# Redesigning a Minibinder for a Bacterial Sigma Factor

The target is an RNA polymerase sigma factor from Eubacteriales, possibly a single domain of it.

Target sequence: MDDENLIQRIKAGDADAMDQLIQKYYGMVYAYCYRKLGNRNDALDITQETFLHFCRNFDSYAQRGKVKNYLYTIAHNLYVSMLRKGTPIHLEEVKKEVPSNNVETEHFEVVDSIKRALSELPNEQRDVILLRFYQDLKIKDIARITGSGLSVTKYRLSQGVKAIKKLMKGD

Starting binder, the first incumbent: TLLDKMESLLKKQGVSKKELFEEFKDEDDIELAALFFYDFSDDSGSGGEENIYFYYLLFYFFRYYPFFQ

A model of the two together, with the target as the first chain:
Amino acid sequence: MDDENLIQRIKAGDADAMDQLIQKYYGMVYAYCYRKLGNRNDALDITQETFLHFCRNFDSYAQRGKVKNYLYTIAHNLYVSMLRKGTPIHLEEVKKEVPSNNVETEHFEVVDSIKRALSELPNEQRDVILLRFYQDLKIKDIARITGSGLSVTKYRLSQGVKAIKKLMKGD
Amino acid sequence: TLLDKMESLLKKQGVSKKELFEEFKDEDDIELAALFFYDFSDDSGSGGEENIYFYYLLFYFFRYYPFFQ
Repeated sequence: MDDENLIQRIKAGDADAMDQLIQKYYGMVYAYCYRKLGNRNDALDITQETFLHFCRNFDSYAQRGKVKNYLYTIAHNLYVSMLRKGTPIHLEEVKKEVPSNNVETEHFEVVDSIKRALSELPNEQRDVILLRFYQDLKIKDIARITGSGLSVTKYRLSQGVKAIKKLMKGD
Repeated sequence: TLLDKMESLLKKQGVSKKELFEEFKDEDDIELAALFFYDFSDDSGSGGEENIYFYYLLFYFFRYYPFFQ
């Protein structure tokens, strides 16, 4: 269902349209939060708070652009707020995974290398990388979501890519 | 190397090295390519091309081999 159509139905009081919008974006917002936080419980909490904030403030939101960008902005701001409170971000322990006898190990090695490289990036570079590559957002939308300038966002993206490349080549 | 493994995995999905370089159609990608090419602090003149290549390698790898967690 087109987001514009869902928004108009929600304005008209259609509760099914709100549920459909949440179902459409819940997994994407959760995945974004999880990759930033590294912790399932924190990611679930921020995700739930994101949609609660969206629902509570829907009337104020209406007509402000892409709903996807608004949802990621809420999630980003909640994440920043959690950091400002001094709450430690609990990263899940890196588990050594033993390759199974029935699973191709080649892509597992690449994935693990990328995950390790991502964990070593400055937060701002990692955030831009996640938004660009996992969420498939355009650079100008990423700048809006993070509250940063376009040139700074481009720079963070290029530096993050270079750093990942360097870390993986050291393999 | 891990880069060679990434290339091999993408080749299995039908993505060749030539195709990675032919995907400069997005305006954001063109501007990003310019940023990589004009950064001479790290490498000789060939460093920018390697960074752009790796950018597209990552882009397609994330599309075909997303994390499963």

Structures and outcomes alike were computed, with binding effects predicted by scoring modelled interfaces; nothing here was measured.

## 1. Aspartate 29 to asparagine, proline 66 to isoleucine

The binder's Asp29, in its third helix, formed a salt bridge with the target's Arg132. Pro66, in the C-terminal loop, had no steady contact. The changes seemed to do nothing for predicted affinity, and the incumbent stayed. Asn29 only grazed Arg132, while Ile66 reached the target's Ile114. Phe67 beside it lost its contacts with Val111, Ile114 and Lys115, so the new greasy contact probably replaced others rather than adding to them.

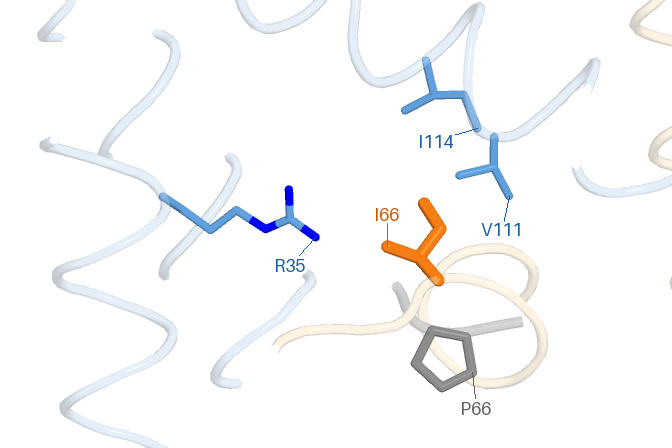
Proline 66 to isoleucine, with the old side chain in gray, the new one in orange and the target's Arg35, Val111 and Ile114 in blue. The close-ups each come from a single predicted structure, whose polar contacts are dashed; the text follows the consensus of the predictions, so the two can differ.

## 2. Phenylalanine 36 to glutamine, phenylalanine 68 to tyrosine

Phe36, in the third helix, lay against the target's Ser158, Val161 and Lys162. Phe68, near the C-terminus, touched nothing steadily. For the binder in complex with the target, the double change was predicted to be affinity-neutral, and it was not carried forward. Gln36 kept only a faint touch on Ser158, whereas Tyr68 settled against Ala31 and Arg35. A loss at one site and a gain at the other may have cancelled out.

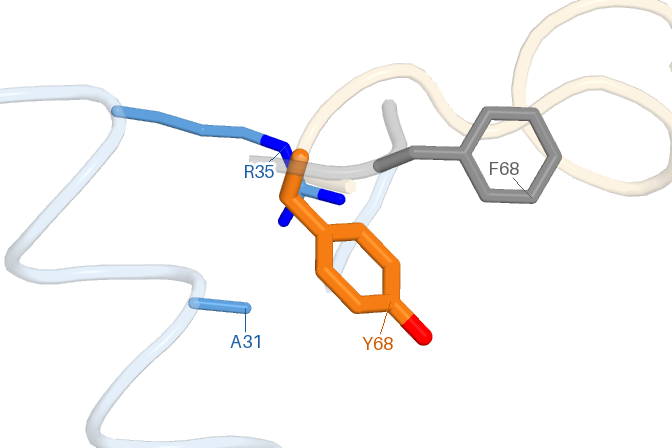
Phenylalanine 68 to tyrosine, with the old binder laid onto the new pose and the target's Ala31 and Arg35 drawn.

## 3. Threonine 1 to serine, leucine 2 to alanine, aspartate 29 to asparagine

Thr1 had no steady contact. Leu2, at the start of the first helix, lay against the target's Glu109, Val110 and Asp171, and Asp29 again held its salt bridge with Arg132. Against the incumbent, the triple variant won on predicted affinity and became the new incumbent. Ser1 now met Lys169, Ala2 touched Met168 and made backbone-to-backbone hydrogen bonds with Met168 and Asp171, and Asn29 hydrogen-bonded to Arg132. The smaller alanine may have let the chain sit closer to the target, but the three changes came together and none can be credited alone.

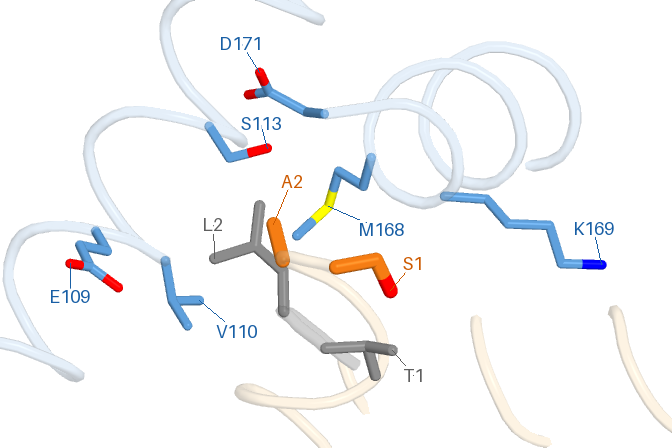
Leucine 2 to alanine and threonine 1 to serine, with the target's Glu109, Val110, Ser113, Met168, Lys169 and Asp171 drawn.

## 4. Alanine 2 to leucine, phenylalanine 59 to leucine, tyrosine 65 to phenylalanine

Ala2 had the contacts just described. Phe59, in the fourth helix, lay against the target's Arg132 and Phe133, and Tyr65, in the C-terminal loop, both packed against and hydrogen-bonded to His107. The changes seemed to hurt predicted affinity, and the incumbent stayed. Leu2 touched Ser113 and Met168 without the backbone hydrogen bonds, Leu59 kept only Phe133, and Phe65 kept the packing alone. Phenylalanine has no hydroxyl to hydrogen-bond with His107, which may be part of the cost.

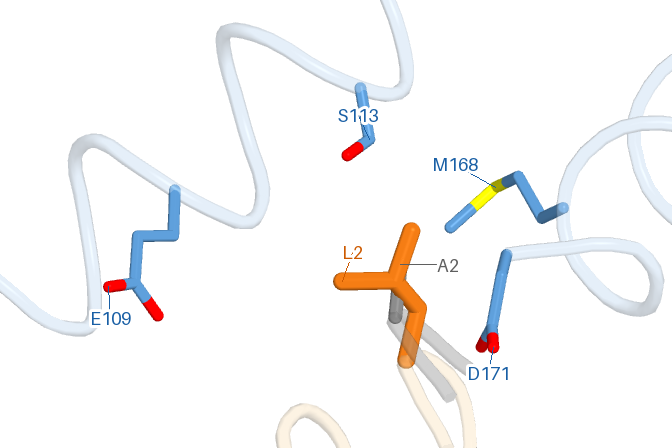
Alanine 2 to leucine, with the target's Glu109, Ser113, Met168 and Asp171 drawn.

## 5. Leucine 9 to methionine, tyrosine 55 to histidine, phenylalanine 62 to leucine

Leu9, in the first helix, touched the target's Glu106 and His107. In the fourth helix, Tyr55 hydrogen-bonded to Arg132 and packed against Phe133, Leu157 and Val161, while Phe62 covered Ile114, Phe133 and Tyr134. In complex with the target, this variant was predicted to be strongly affinity-reducing, and it was dropped. Met9 added Val110, but His55 kept only Phe133 and Val161, and Leu62 lost Ile114. Smaller side chains at 55 and 62 probably covered less of the greasy surface.

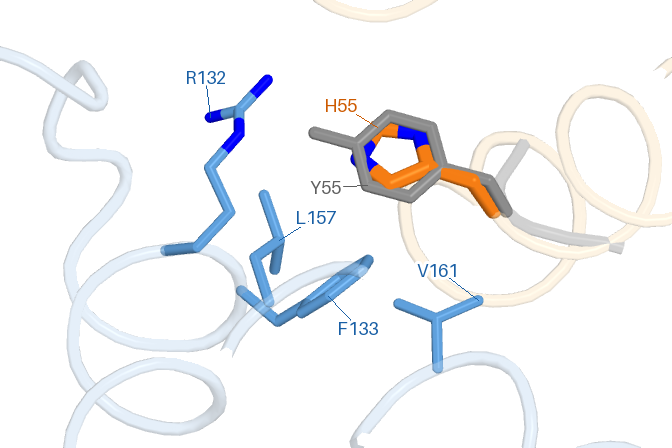
Tyrosine 55 to histidine, with the target's Arg132, Phe133, Leu157 and Val161 drawn.

## 6. Phenylalanine 40 to aspartate, tyrosine 55 to phenylalanine, phenylalanine 59 to methionine

Phe40, in a loop, only brushed the target's Gln159 and Lys162. Tyr55 and Phe59 had the contacts already described. Against the incumbent, the variant tied on predicted affinity, so the incumbent stayed. Asp40 touched nothing steadily, Phe55 kept Phe133 and Val161 but lost the hydrogen bond to Arg132, and Met59 kept Phe133. The large, greasy side chains at 55 and 59 may have preserved enough packing to make up for the lost contacts.

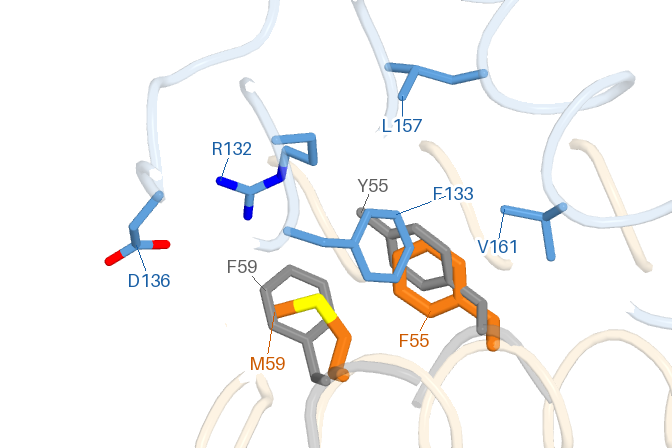
Tyrosine 55 to phenylalanine and phenylalanine 59 to methionine, with the target's Arg132, Phe133, Asp136, Leu157 and Val161 drawn.

## 7. Leucine 9 to arginine, tyrosine 55 to phenylalanine, phenylalanine 68 to tryptophan

Leu9 lay against the target's Glu106 and His107, Tyr55 held its hydrogen bond and packing, and Phe68 just brushed Lys115. The changes seemed to hurt predicted affinity, and none was kept. Trp68 gained Tyr34, Arg35, Lys115 and Leu118, yet Arg9 held only His107 and Phe55 only Phe133. Elsewhere, Ser1 lost Lys169 and Phe67 lost Tyr134. The broad new aromatic contact apparently did not repay these losses.

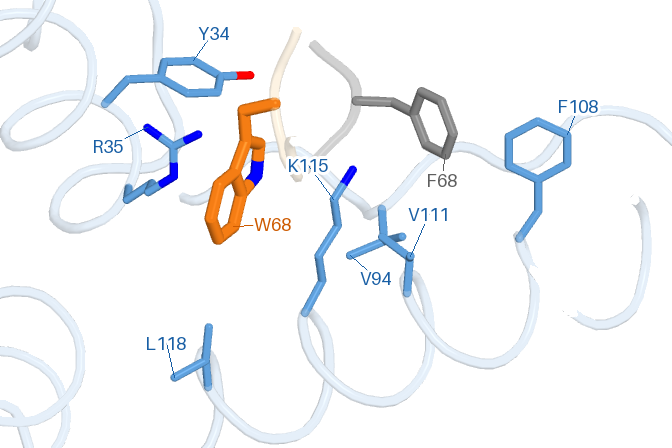
Phenylalanine 68 to tryptophan, with the target's Tyr34, Arg35, Val94, Phe108, Val111, Lys115 and Leu118 drawn.

## 8. Leucine 3 to glutamate, glutamate 50 to lysine, phenylalanine 54 to tyrosine

Leu3, in the first helix, touched the target's Lys165, Met168 and Lys169. In the fourth helix, Glu50 formed a salt bridge with Lys165, and Phe54 packed against Val161, Ile164, Lys165 and Met168. For the complex, the triple variant was predicted to be strongly affinity-reducing, and the incumbent stayed. The model gave no reliable placement for the new side chains, so their contacts cannot be read. One plausible problem is that Lys50 swapped an attraction to Lys165 for a repulsion.

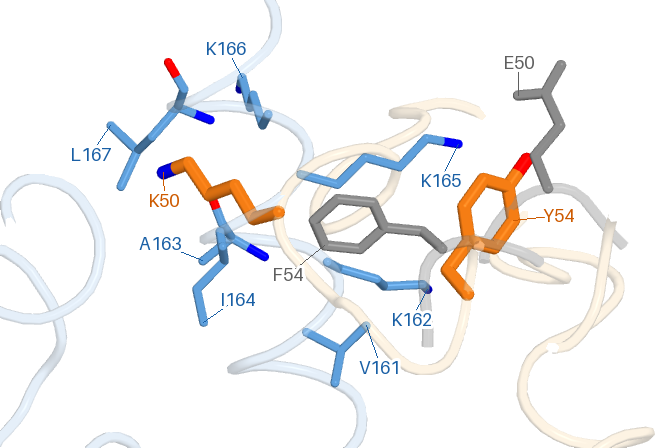
Phenylalanine 54 to tyrosine and glutamate 50 to lysine, with the variant laid onto the earlier design's pose and the target's residues 161 to 167 drawn.

## 9. Lysine 5 to tyrosine, lysine 12 to tyrosine

Both lysines, in the first helix, formed salt bridges: Lys5 with the target's Glu109 and Lys12 with Glu106. Against the incumbent, the double variant lost on predicted affinity and was set aside. Tyr5 hydrogen-bonded to Glu109 and packed against Glu106 and Val110, but Tyr12 found no steady partner. Neutral tyrosines cannot replace two positive charges facing acidic residues, which probably explains the loss.

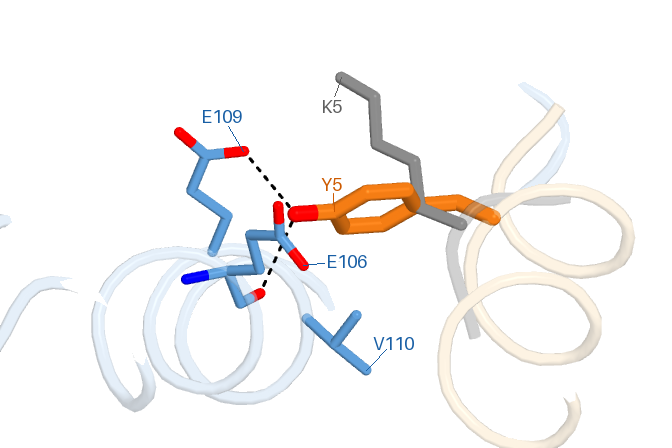
Lysine 5 to tyrosine, with the target's Glu106, Glu109 and Val110 drawn.

## 10. Leucine 32 to isoleucine, aspartate 39 to glutamine

Leu32, in the third helix, lay against the target's Ile139, Lys154 and Leu157, while Asp39, in the loop that follows, had no steady contact. The changes seemed to help predicted affinity, and both were carried into a new incumbent. Ile32 touched the same three residues, and Gln39 hydrogen-bonded to Lys162. That new bond is the clearest gain at the changed sites, though the pair was not separated.

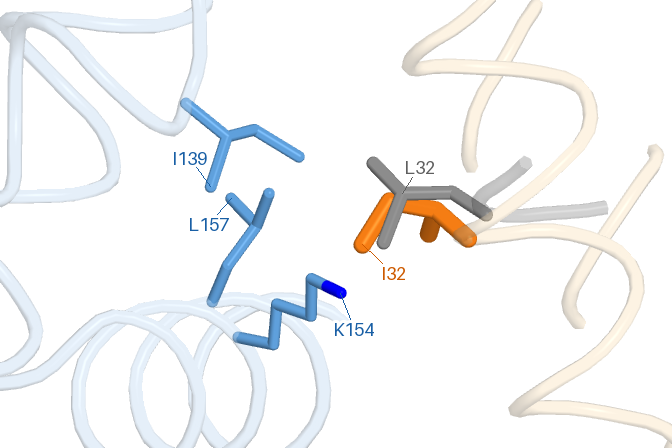
Leucine 32 to isoleucine, with the target's Ile139, Lys154 and Leu157 drawn.

## 11. Leucine 35 to aspartate, phenylalanine 36 to leucine

Both residues sit in the third helix. Leu35 lay against the target's Lys154, and Phe36 against Ser158, Val161 and Lys162. In complex with the target, the double change was predicted to be affinity-neutral, and the incumbent stayed. Asp35 barely met Lys154 and Ser158, and Leu36 kept Ser158 and Val161. The contacts lost here may have contributed little to begin with.

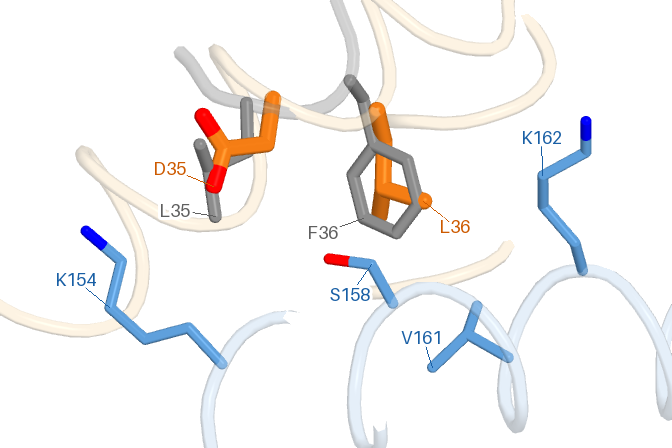
Phenylalanine 36 to leucine and leucine 35 to aspartate, with the target's Lys154, Ser158, Val161 and Lys162 drawn.

## 12. Serine 46 to aspartate, asparagine 51 to methionine

Ser46, in a loop, had no steady contact, while Asn51, in the fourth helix, hydrogen-bonded to the target's Lys165. Against the incumbent, the variant lost on predicted affinity and was not kept. Asp46 gained a salt bridge with Lys165, and Met51 packed against Val161, Lys162 and Lys165. Away from the changes, however, Asp26 lost its salt bridge with Arg132 and Asp28 its hydrogen bond to the backbone of Ile139. Those losses may have outweighed the local gains.

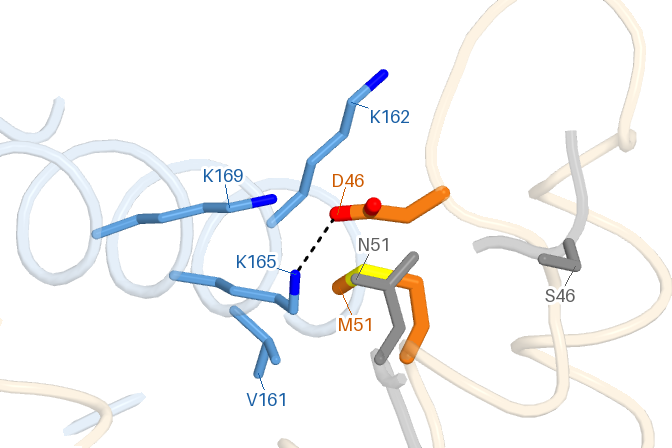
Asparagine 51 to methionine and serine 46 to aspartate, with the target's Val161, Lys162, Lys165 and Lys169 drawn.

## 13. Isoleucine 32 to leucine, phenylalanine 59 to methionine

Ile32 lay against the target's Ile139, Lys154 and Leu157, and Phe59 against Arg132 and Phe133. The changes seemed to hurt predicted affinity, and the incumbent stayed. Leu32 touched the same three residues, Met59 kept only Phe133, and Tyr55 lost Leu157. Losing the flat aromatic ring at 59 may have mattered, although the same methionine had been part of a tie in round 6.

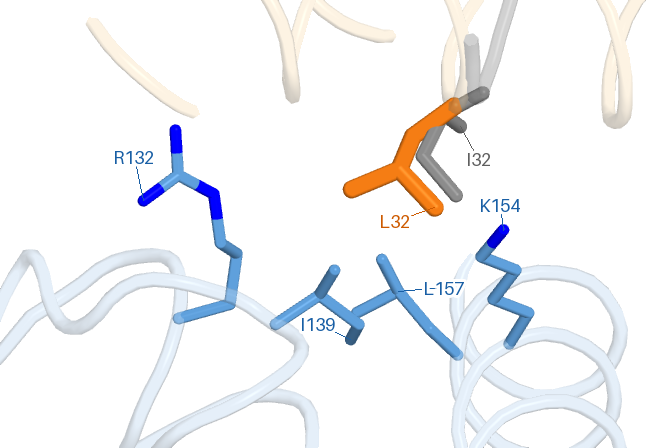
Isoleucine 32 to leucine, with the target's Arg132, Ile139, Lys154 and Leu157 drawn.

## 14. Methionine 6 to tyrosine, tyrosine 65 to serine

Met6, in the first helix, touched the target's Val110, and Tyr65 packed against His107. For the binder in complex with the target, this was predicted to be a strongly affinity-reducing pair, and it was dropped. Tyr6 still touched Val110, and Ser65 hydrogen-bonded to His107 but no longer packed there. Leu3, Leu9 and Phe67 each lost a contact as well. Serine is too small to replace an aromatic ring, a likely part of the cost.

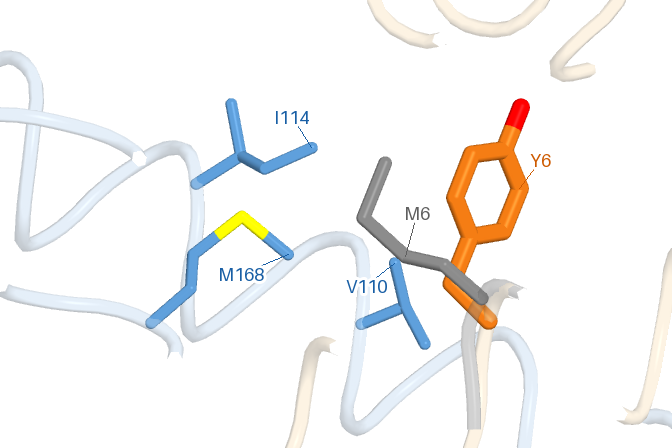
Methionine 6 to tyrosine, with the target's Val110, Ile114 and Met168 drawn.

## 15. Lysine 5 to glutamate, aspartate 28 to glutamate, tyrosine 55 to phenylalanine

Lys5 formed its salt bridge with the target's Glu109. Asp28, in the third helix, packed against Ile139 and hydrogen-bonded to its backbone, and Tyr55 had its usual contacts. Against the incumbent, the triple variant lost heavily on predicted affinity, and the incumbent stayed. Glu5 sat close to Glu109, Glu28 moved to Lys138, and Phe55 kept Phe133 and Val161. Two like charges facing each other at position 5 are the likeliest penalty.

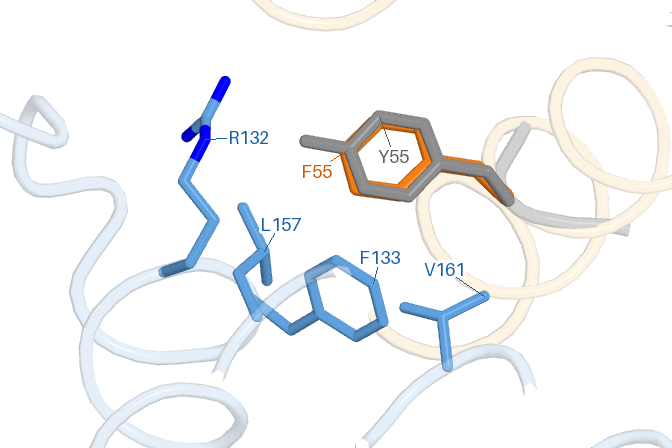
Tyrosine 55 to phenylalanine, with the target's Arg132, Phe133, Leu157 and Val161 drawn.

## 16. Phenylalanine 54 to tyrosine, glutamine 69 to histidine

Phe54 packed against the target's Val161, Ile164, Lys165 and Met168, while Gln69, the last residue, had no steady contact. The changes seemed to hurt predicted affinity badly, and neither was kept. Tyr54 retained only Lys165, and His69 still touched nothing steadily. This points to position 54, where a polar hydroxyl probably suits the greasy surroundings poorly.

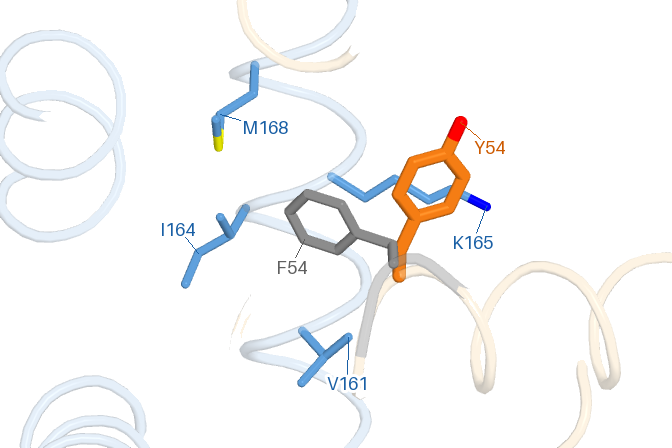
Phenylalanine 54 to tyrosine, with the target's Val161, Ile164, Lys165 and Met168 drawn.

## 17. Lysine 5 to proline, glutamine 69 to asparagine

Lys5 again held the target's Glu109 by a salt bridge, and Gln69 had no steady contact. In complex with the target, the double change was predicted to be affinity-reducing, and the incumbent stayed. Pro5 touched only Glu106, while Asn69 gained a hydrogen bond to Glu97. Proline carries no side-chain charge to pair with Glu109, a probable reason for the loss.

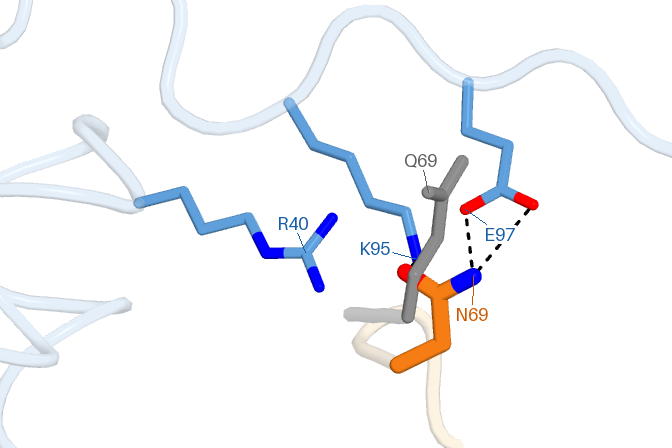
Glutamine 69 to asparagine, with the target's Arg40, Lys95 and Glu97 drawn.

## 18. Phenylalanine 59 to tryptophan, phenylalanine 61 to methionine, phenylalanine 68 to glutamate

In the fourth helix, Phe59 lay against the target's Arg132 and Phe133, and Phe61 against Val110. Phe68, in the C-terminal loop, touched Arg35 and Tyr134. Against the incumbent, the variant lost on predicted affinity and was not adopted. Trp59 kept only Phe133, Met61 added Ile114, and Glu68 merely grazed Tyr34. Glutamate lacks the aromatic ring that had packed at 68, which may be part of the loss.

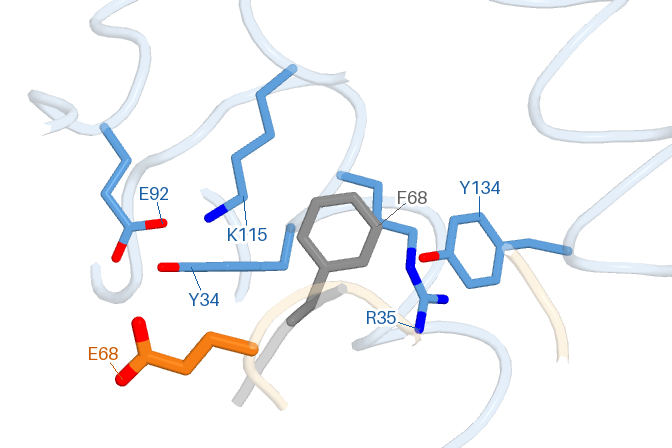
Phenylalanine 68 to glutamate, with the target's Tyr34, Arg35, Glu92, Lys115 and Tyr134 drawn.

## The final design

The incumbent from round 10 was the overall best, predicted to bind far better than the starting design. It carries serine 1, alanine 2, asparagine 29, isoleucine 32 and glutamine 39.

Final binder sequence: SALDKMESLLKKQGVSKKELFEEFKDEDNIEIAALFFYQFSDDSGSGGEENIYFYYLLFYFFRYYPFFQ

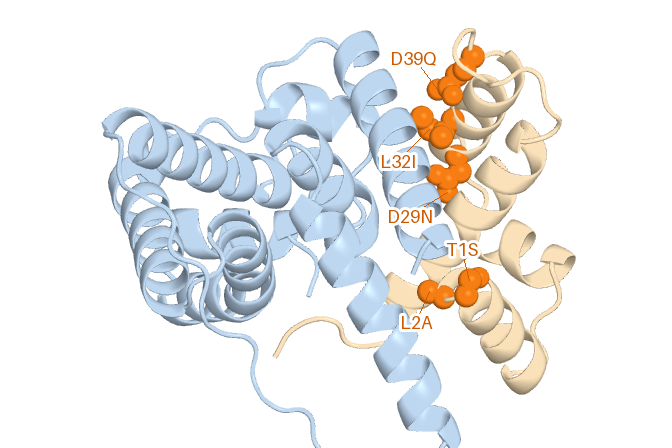
The whole final complex, with the target in pale blue, the binder in pale orange and the side chains that differ from the start as orange spheres.

## What this target wants from a binder

The predictions favor a greasy, largely aromatic fourth helix. Phe54 has the clearest case: it fills a patch formed by the target's Val161, Ile164 and Met168, and tyrosine there appeared in two heavy losses, once beside a change that made no contact. Phe62 and Phe59 cover Phe133. Leucine at 62 was part of a heavy loss; at 59, leucine and tryptophan appeared only in losing groups, and methionine in one tie and one loss. Tyr55 may tolerate phenylalanine, which tied once but also appeared in two losing groups.

Charge matters on the first helix. Lys5 faces Glu109, and tyrosine, proline and glutamate all appeared in losing variants, with glutamate in the heaviest loss. Lys12 pairs with Glu106 and is best kept positive. On the fourth helix, Glu50 suits Lys165, and a lysine there is best avoided, though that evidence comes from a mixed and poorly resolved variant.

Polar side chains suit the edges: Asn29 beside Arg132, and Gln39 beside Lys162. Both arrived in winning groups, so their separate worth is unproven. The small Ala2 came the same way, and restoring leucine was part of a loss. At 65, an aromatic ring with a hydroxyl looks best against His107. Positions 35 and 36 seem more forgiving, since changes there only tied.